Reading a minibinder interface through its mutations

The target is a peptidoglycan-binding domain-containing protein from Eubacterium, possibly a single domain of it.

Target sequence: MEMTLTQVQEALKLCNYAPGTVDGYDGPETQAAVRRTQEGYDIEADGIAGPVTKEHLSKQVRGIQAQLNAKGCGCPVDGLPGPLTDAAEDTAGRFWTRR

Starting binder sequence: SEVEELREMVLEAVEELKKKGYGKIAEVFEEINKMDKNSLINALVIHTFLKTYLDKGVTAEDALKELKSESNDEEFKKLVDLVLKAV

The predicted pose of the binder on its target:
Amino acid sequence: MEMTLTQVQEALKLCNYAPGTVDGYDGPETQAAVRRTQEGYDIEADGIAGPVTKEHLSKQVRGIQAQLNAKGCGCPVDGLPGPLTDAAEDTAGRFWTRR
Amino acid sequence: SEVEELREMVLEAVEELKKKGYGKIAEVFEEINKMDKNSLINALVIHTFLKTYLDKGVTAEDALKELKSESNDEEFKKLVDLVLKAV
């Protein structure tokens, strides 16, 4: 599964790894967020969103999307970030996860 | 109950839409607020999406068309179409 760098940044934001600005540039904040995800996945934490990192991140996104759909927040379950997934997550956060 | 909380959230969305000058869309949300739980959740997702795009200066019509294109859920798309008729 191939995410663009912008999609990686969007996925990091969705998963609360704080990538900084979603601008398609591999800056220090994005690299730090990638390292945090890699540490969480227990893989080499080099700050580089390679294929293995992207696959783990996509799985995490898909898990979030599946949970959102189970709650009735209709979004794709494809492991890719996007505006509808973001809206669904924000809606669920306002209702179910504010504790 | 969850339904009562969702109806309150939809009413908040109605008030926000009215304040921003989207009274006809707000009327559609008032009608959706009479529907089942899943329709209420979908309305909140639609409102959240709209809010993001309207803040960026995108028209409601263009935002809703984009929203519809991103969904594979027929019930969700029916609600988006209902809102689109008010644009």

All structures here are computed rather than measured, as is every verdict on whether a mutation strengthens, weakens or preserves binding.

The first candidate carries T48W in binder helix 3, where Thr48 rests against the target's Ala87 and Asp90 and hydrogen-bonds to its Thr91. It underperforms the starting design in silico by a large margin. No reliable bound arrangement emerges, so there are no new contacts to read. The likely trouble is size, since a tryptophan ring needs far more room than threonine occupies against the target helix. The starting design remains the parent, the best design so far, on which the next mutation is made.

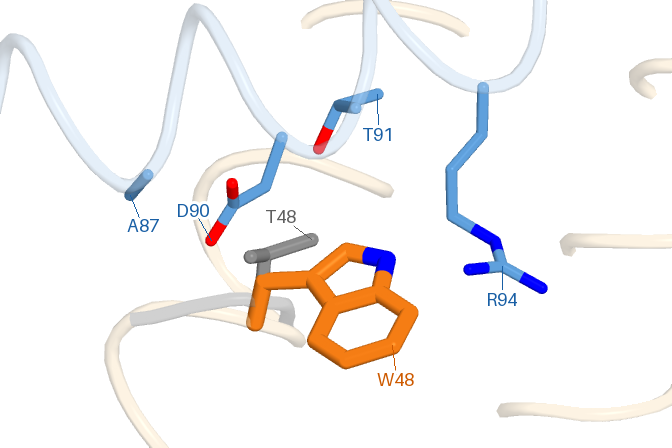
T48W, with the old side chain in gray, the new one in orange, and target residues Ala87, Asp90, Thr91 and Arg94 in blue. In every panel, a dashed line is a polar contact in that particular model; the text follows the consensus of the predictions, so the two can differ.

Further along helix 3, Y53F removes the hydroxyl from a tyrosine that lies against the target's Pro83. Predicted affinity increases, and this candidate becomes the parent. Phe53 keeps the proline contact, while binder Phe76 loses touch with the target's Leu84. Aromatic rings pair well with proline, and the hydroxyl, which had no hydrogen bond to the target, may have been a burden in this nonpolar spot.

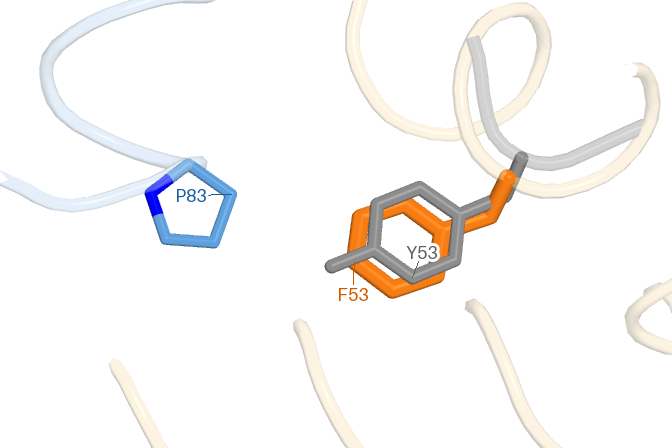
Y53F beside the target's Pro83.

In binder helix 1, E5Y replaces a glutamate that touches the target's Phe95. The modelled interaction gets weaker, and the mutation is dropped. Yet Tyr5 reaches the target's Phe95, Arg98 and Arg99 and hydrogen-bonds to the Arg98 backbone. Losing a negative charge near these arginines may cost more than the ring recovers. Additional contacts do not guarantee a better design.

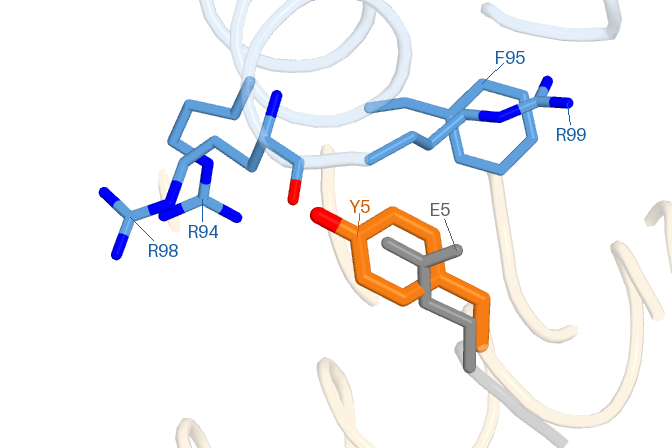
E5Y with target residues Arg94, Phe95, Arg98 and Arg99.

L67A shortens a leucine in binder helix 4 that leans on the target's Leu84. The candidate outperforms the parent in silico and takes its place. Ala67 only grazes Leu84, but binder Phe76 regains its contact with that residue. Perhaps the leucine was crowding the site, and trimming it lets the neighboring side chains settle around Leu84.

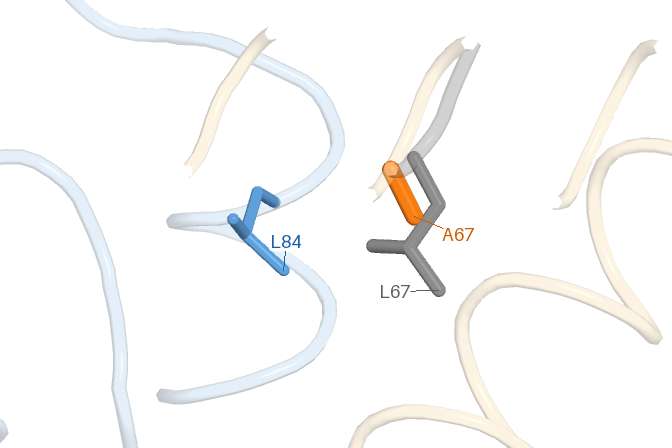
L67A next to the target's Leu84.

V10I enlarges a valine in binder helix 1 that has no lasting contact with the target. Predicted affinity is essentially unchanged, so the parent stays. Ile10 also keeps clear of the target, although binder Ile41 picks up a contact with the target's Gly72. A conservative swap away from the interface probably has little to act on.

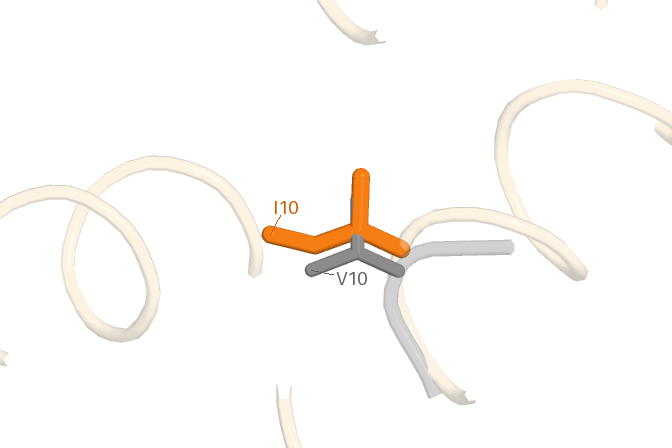
V10I, with no target residue near enough to be drawn.

In the same helix, E8Q neutralizes a glutamate that makes no regular contact with the target. The mutation is predicted to be harmless, but brings no gain and is not kept. Gln8 finds no partner either, which suggests that the charge at this position matters little.

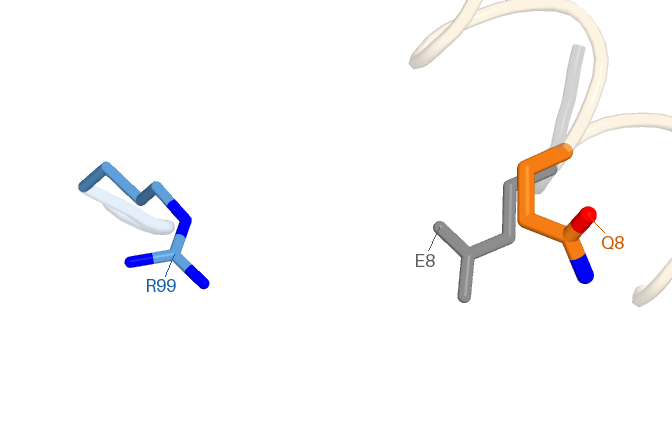
E8Q with the target's Arg99.

Near the binder's amino terminus, E2M replaces a glutamate lying against the target's Phe95. The candidate is level with the parent by the score and is set aside. Met2 touches both Phe95 and Trp96 of the target, and binder Ile41 again meets the target's Gly72. Methionine suits aromatic neighbors, but a contact at the tip of a helix may be too exposed or mobile to add much.

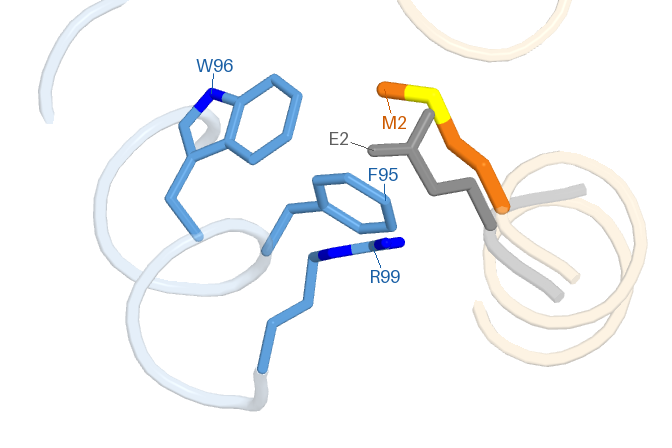
E2M with target residues Phe95, Trp96 and Arg99.

I41Y puts an aromatic ring in binder helix 3, where isoleucine sits against the target's Cys73. This mutation is predicted to be harmful, and Ile41 is retained. Tyr41 keeps the Cys73 contact and reaches the target's Phe95. Elsewhere, binder Glu12 forms a salt bridge with the target's Arg98, and binder Ser71 and Asp73 engage the target's Gly74. These gains do not explain the decline. One possibility is that the long, polar-tipped ring fits less well than a compact aliphatic side chain.

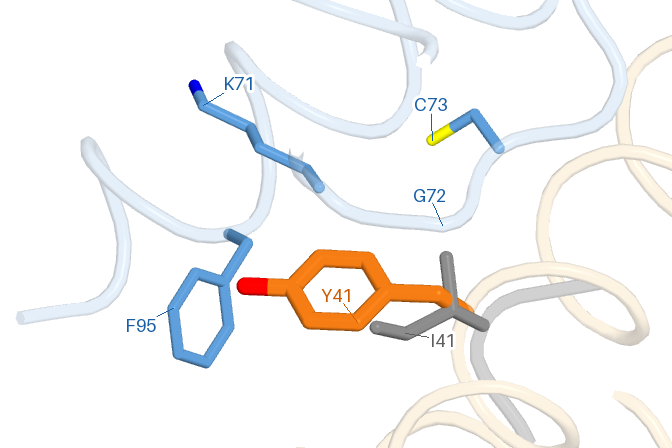
I41Y with target residues Lys71, Gly72, Cys73 and Phe95.

One position along, N42Q lengthens an asparagine that only brushes Gly72 and Gly74 in a target loop. The modelled interaction gets stronger, making this candidate the new parent. Gln42 hydrogen-bonds to the backbone of the target's Gly72. In addition, binder Ser71 hydrogen-bonds to the backbone of the target's Gly74, and binder Asp73 rests against that glycine. Glycines leave their backbone accessible, and the extra methylene of glutamine probably brings the amide within reach. The Gly74 contacts also appeared with I41Y, so they are unlikely to account for the gain alone.

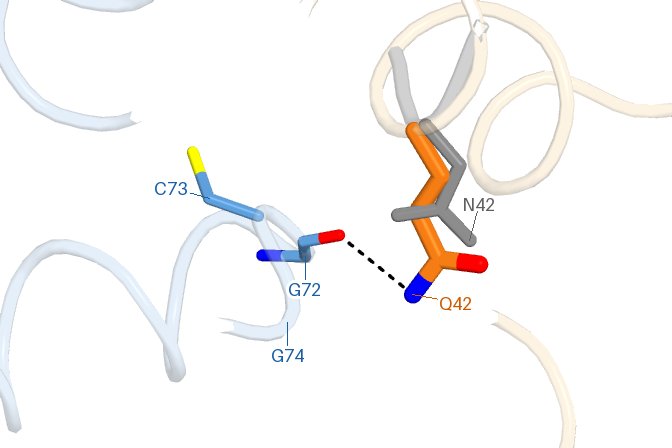
N42Q with target residues Gly72, Cys73 and Gly74.

S71H replaces the binder loop serine that now hydrogen-bonds to the target's Gly74 backbone. Predicted affinity holds about steady, and the serine stays. His71 touches the target's Gly74, Cys75 and Leu84 and hydrogen-bonds to the Cys75 backbone. Binder Ile41 gains a contact with the target's Gly72, and binder Thr48 a hydrogen bond to its Arg94. However, the bond from binder Gln42 disappears, as do the contacts of binder Phe49 with target Ala87 and binder Asp73 with target Gly74. Gains and losses appear to cancel.

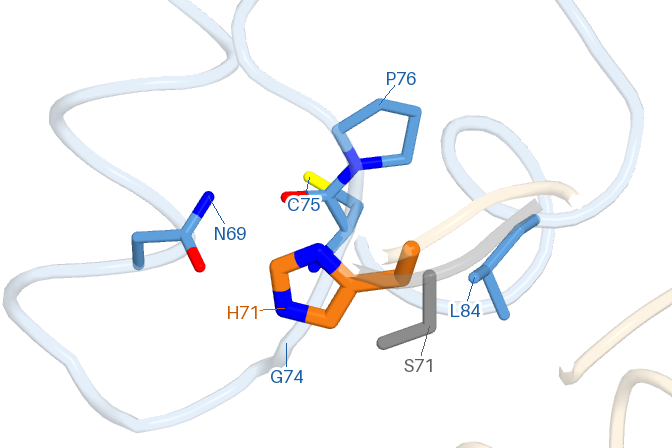
S71H with target residues Asn69, Gly74, Cys75, Pro76 and Leu84.

T48A returns to the binder threonine that contacts the target's Ala87 and Asp90 and hydrogen-bonds to its Thr91. In silico the candidate performs about as well as the parent, which is kept. Ala48 retains only the Ala87 contact. The hydrogen bond therefore seems dispensable, perhaps because it merely replaces one that water would supply.

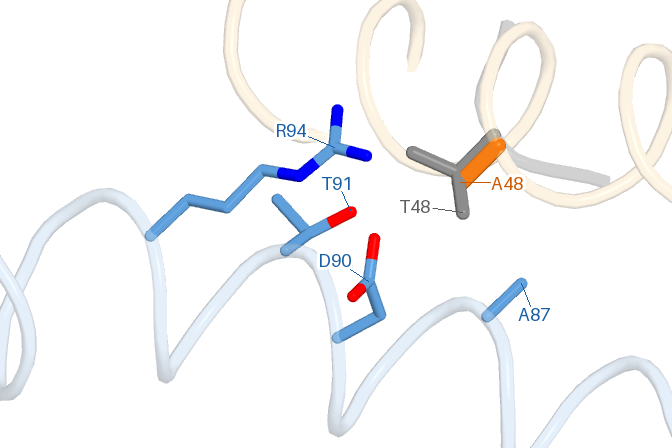
T48A with target residues Ala87, Asp90, Thr91 and Arg94.

K37F changes a lysine in binder helix 3 that has no stable partner on the target. The candidate is superior by the score, and the mutation is carried forward. Phe37 nestles against the target's Phe95 and Trp96. It probably helps by covering these aromatic side chains with a rigid nonpolar ring, a job poorly suited to a flexible, charged lysine.

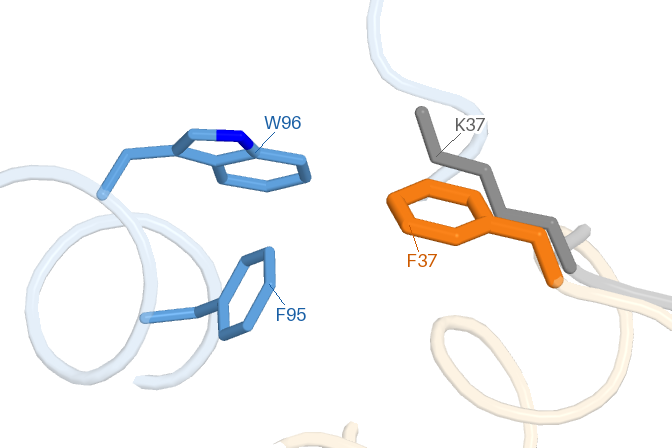
K37F beside the target's Phe95 and Trp96.

T48S removes a methyl group from binder Thr48, which in this parent touches the target's Ala87 and Asp90 and hydrogen-bonds to its Thr91 and Arg94. The modelled interaction is about as strong as before, so threonine remains. Ser48 keeps the Ala87 contact and hydrogen-bonds to Asp90, while the backbone of binder Leu44 and Val45 takes over hydrogen bonding to Thr91. Taken together, the variants at position 48 suggest that small size matters more than any particular polar contact.

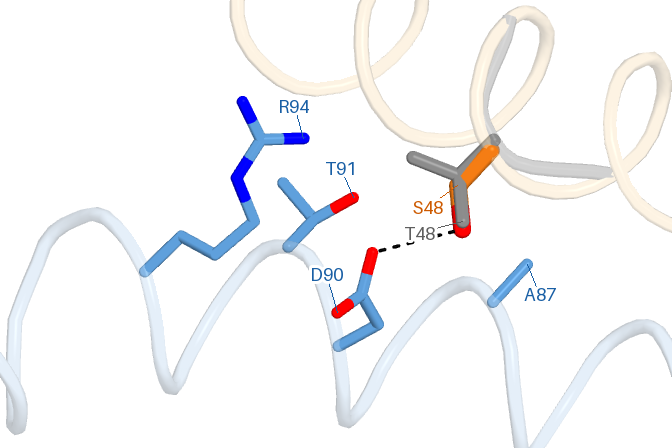
T48S with target residues Ala87, Asp90, Thr91 and Arg94.

V87A shortens the binder's carboxy-terminal valine, which makes no sustained contact with the target. The mutation is predicted to be neutral and is not adopted. The alanine likewise stays out of the interface, presumably too far away to matter.

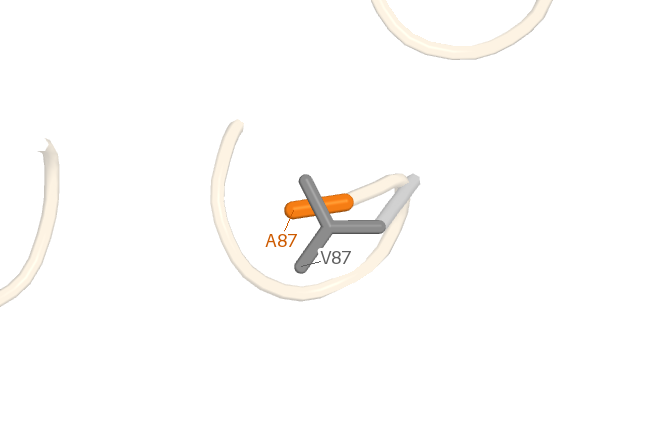
V87A, with no target residue within drawing range.

In the binder loop, D73S replaces the aspartate resting against the target's Gly74. Predicted affinity hardly moves, and the parent stands. Ser73 only skims Gly74, while binder Gln42 gains a contact with the target's Cys73. The aspartate's contact seems to be a minor one, easily given up or offset.

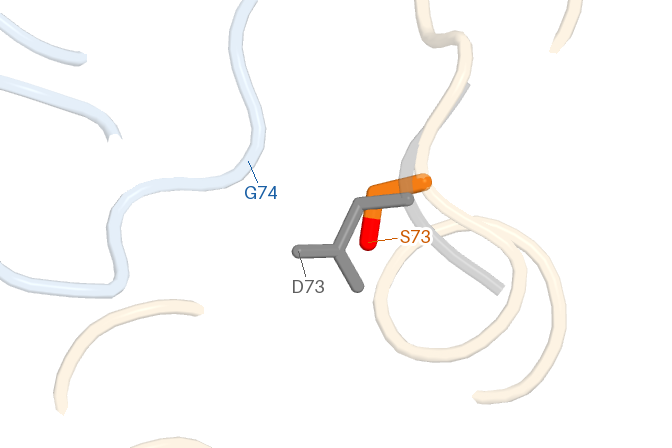
D73S near the target's Gly74.

T52A trims a threonine in binder helix 3 that has no persistent contact with the target. The candidate ties with the parent in silico and is not taken forward. Ala52 makes no lasting contact either, so the position probably contributes little to the interface.

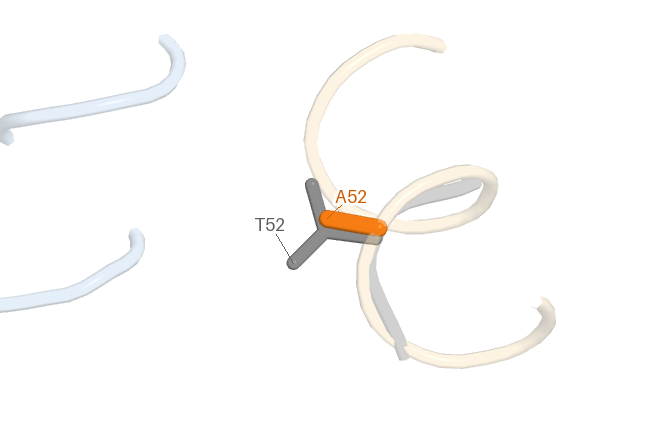
T52A, with no target residue close enough to show.

The best design overall combines Y53F, L67A, N42Q and K37F. It outperforms the starting design in silico by a wide margin, and its interface is predicted with confidence.

Final binder sequence: SEVEELREMVLEAVEELKKKGYGKIAEVFEEINKMDFNSLIQALVIHTFLKTFLDKGVTAEDALKEAKSESNDEEFKKLVDLVLKAV

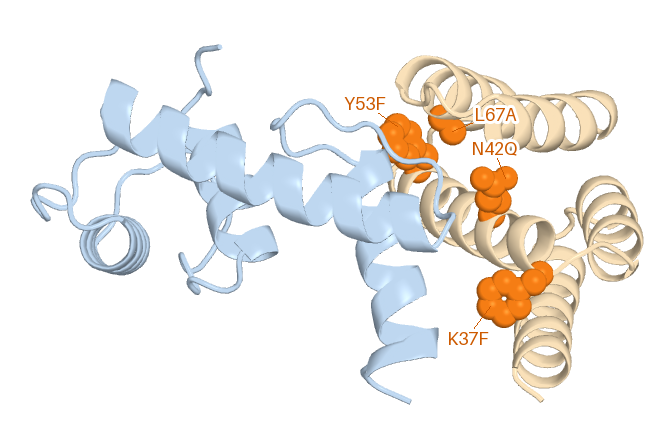
The final complex, with the target in pale blue, the binder in pale orange and the side chains that differ from the start as orange spheres.

For this target, the predictions favor a largely nonpolar face on binder helix 3. Binder Ile41, Leu44 and Val45 together cover the target's Cys73, Ala87, Ala88, Thr91 and Trp96, while binder Phe49 and Phe53 meet its Pro83. Phenylalanine at binder position 37 suits the target's Phe95 and Trp96, with binder Leu6 and Met9 also contacting Phe95. The target's Leu84 is surrounded by binder Phe49, Glu70 and Phe76, and alanine is favored over leucine at nearby binder position 67.

Among polar residues, the predictions favor glutamine at binder position 42, long enough to reach the target's Gly72 backbone, and glutamate at position 5, which forms a salt bridge with the target's Arg99 in the final model. Position 48 accepts threonine, serine or alanine about equally. The choices to avoid are tryptophan at 48 above all, and tyrosine at 5, 41 and 53. Extra bulk is favored where it appears to cover open nonpolar surface, and disfavored where the fit already seems close.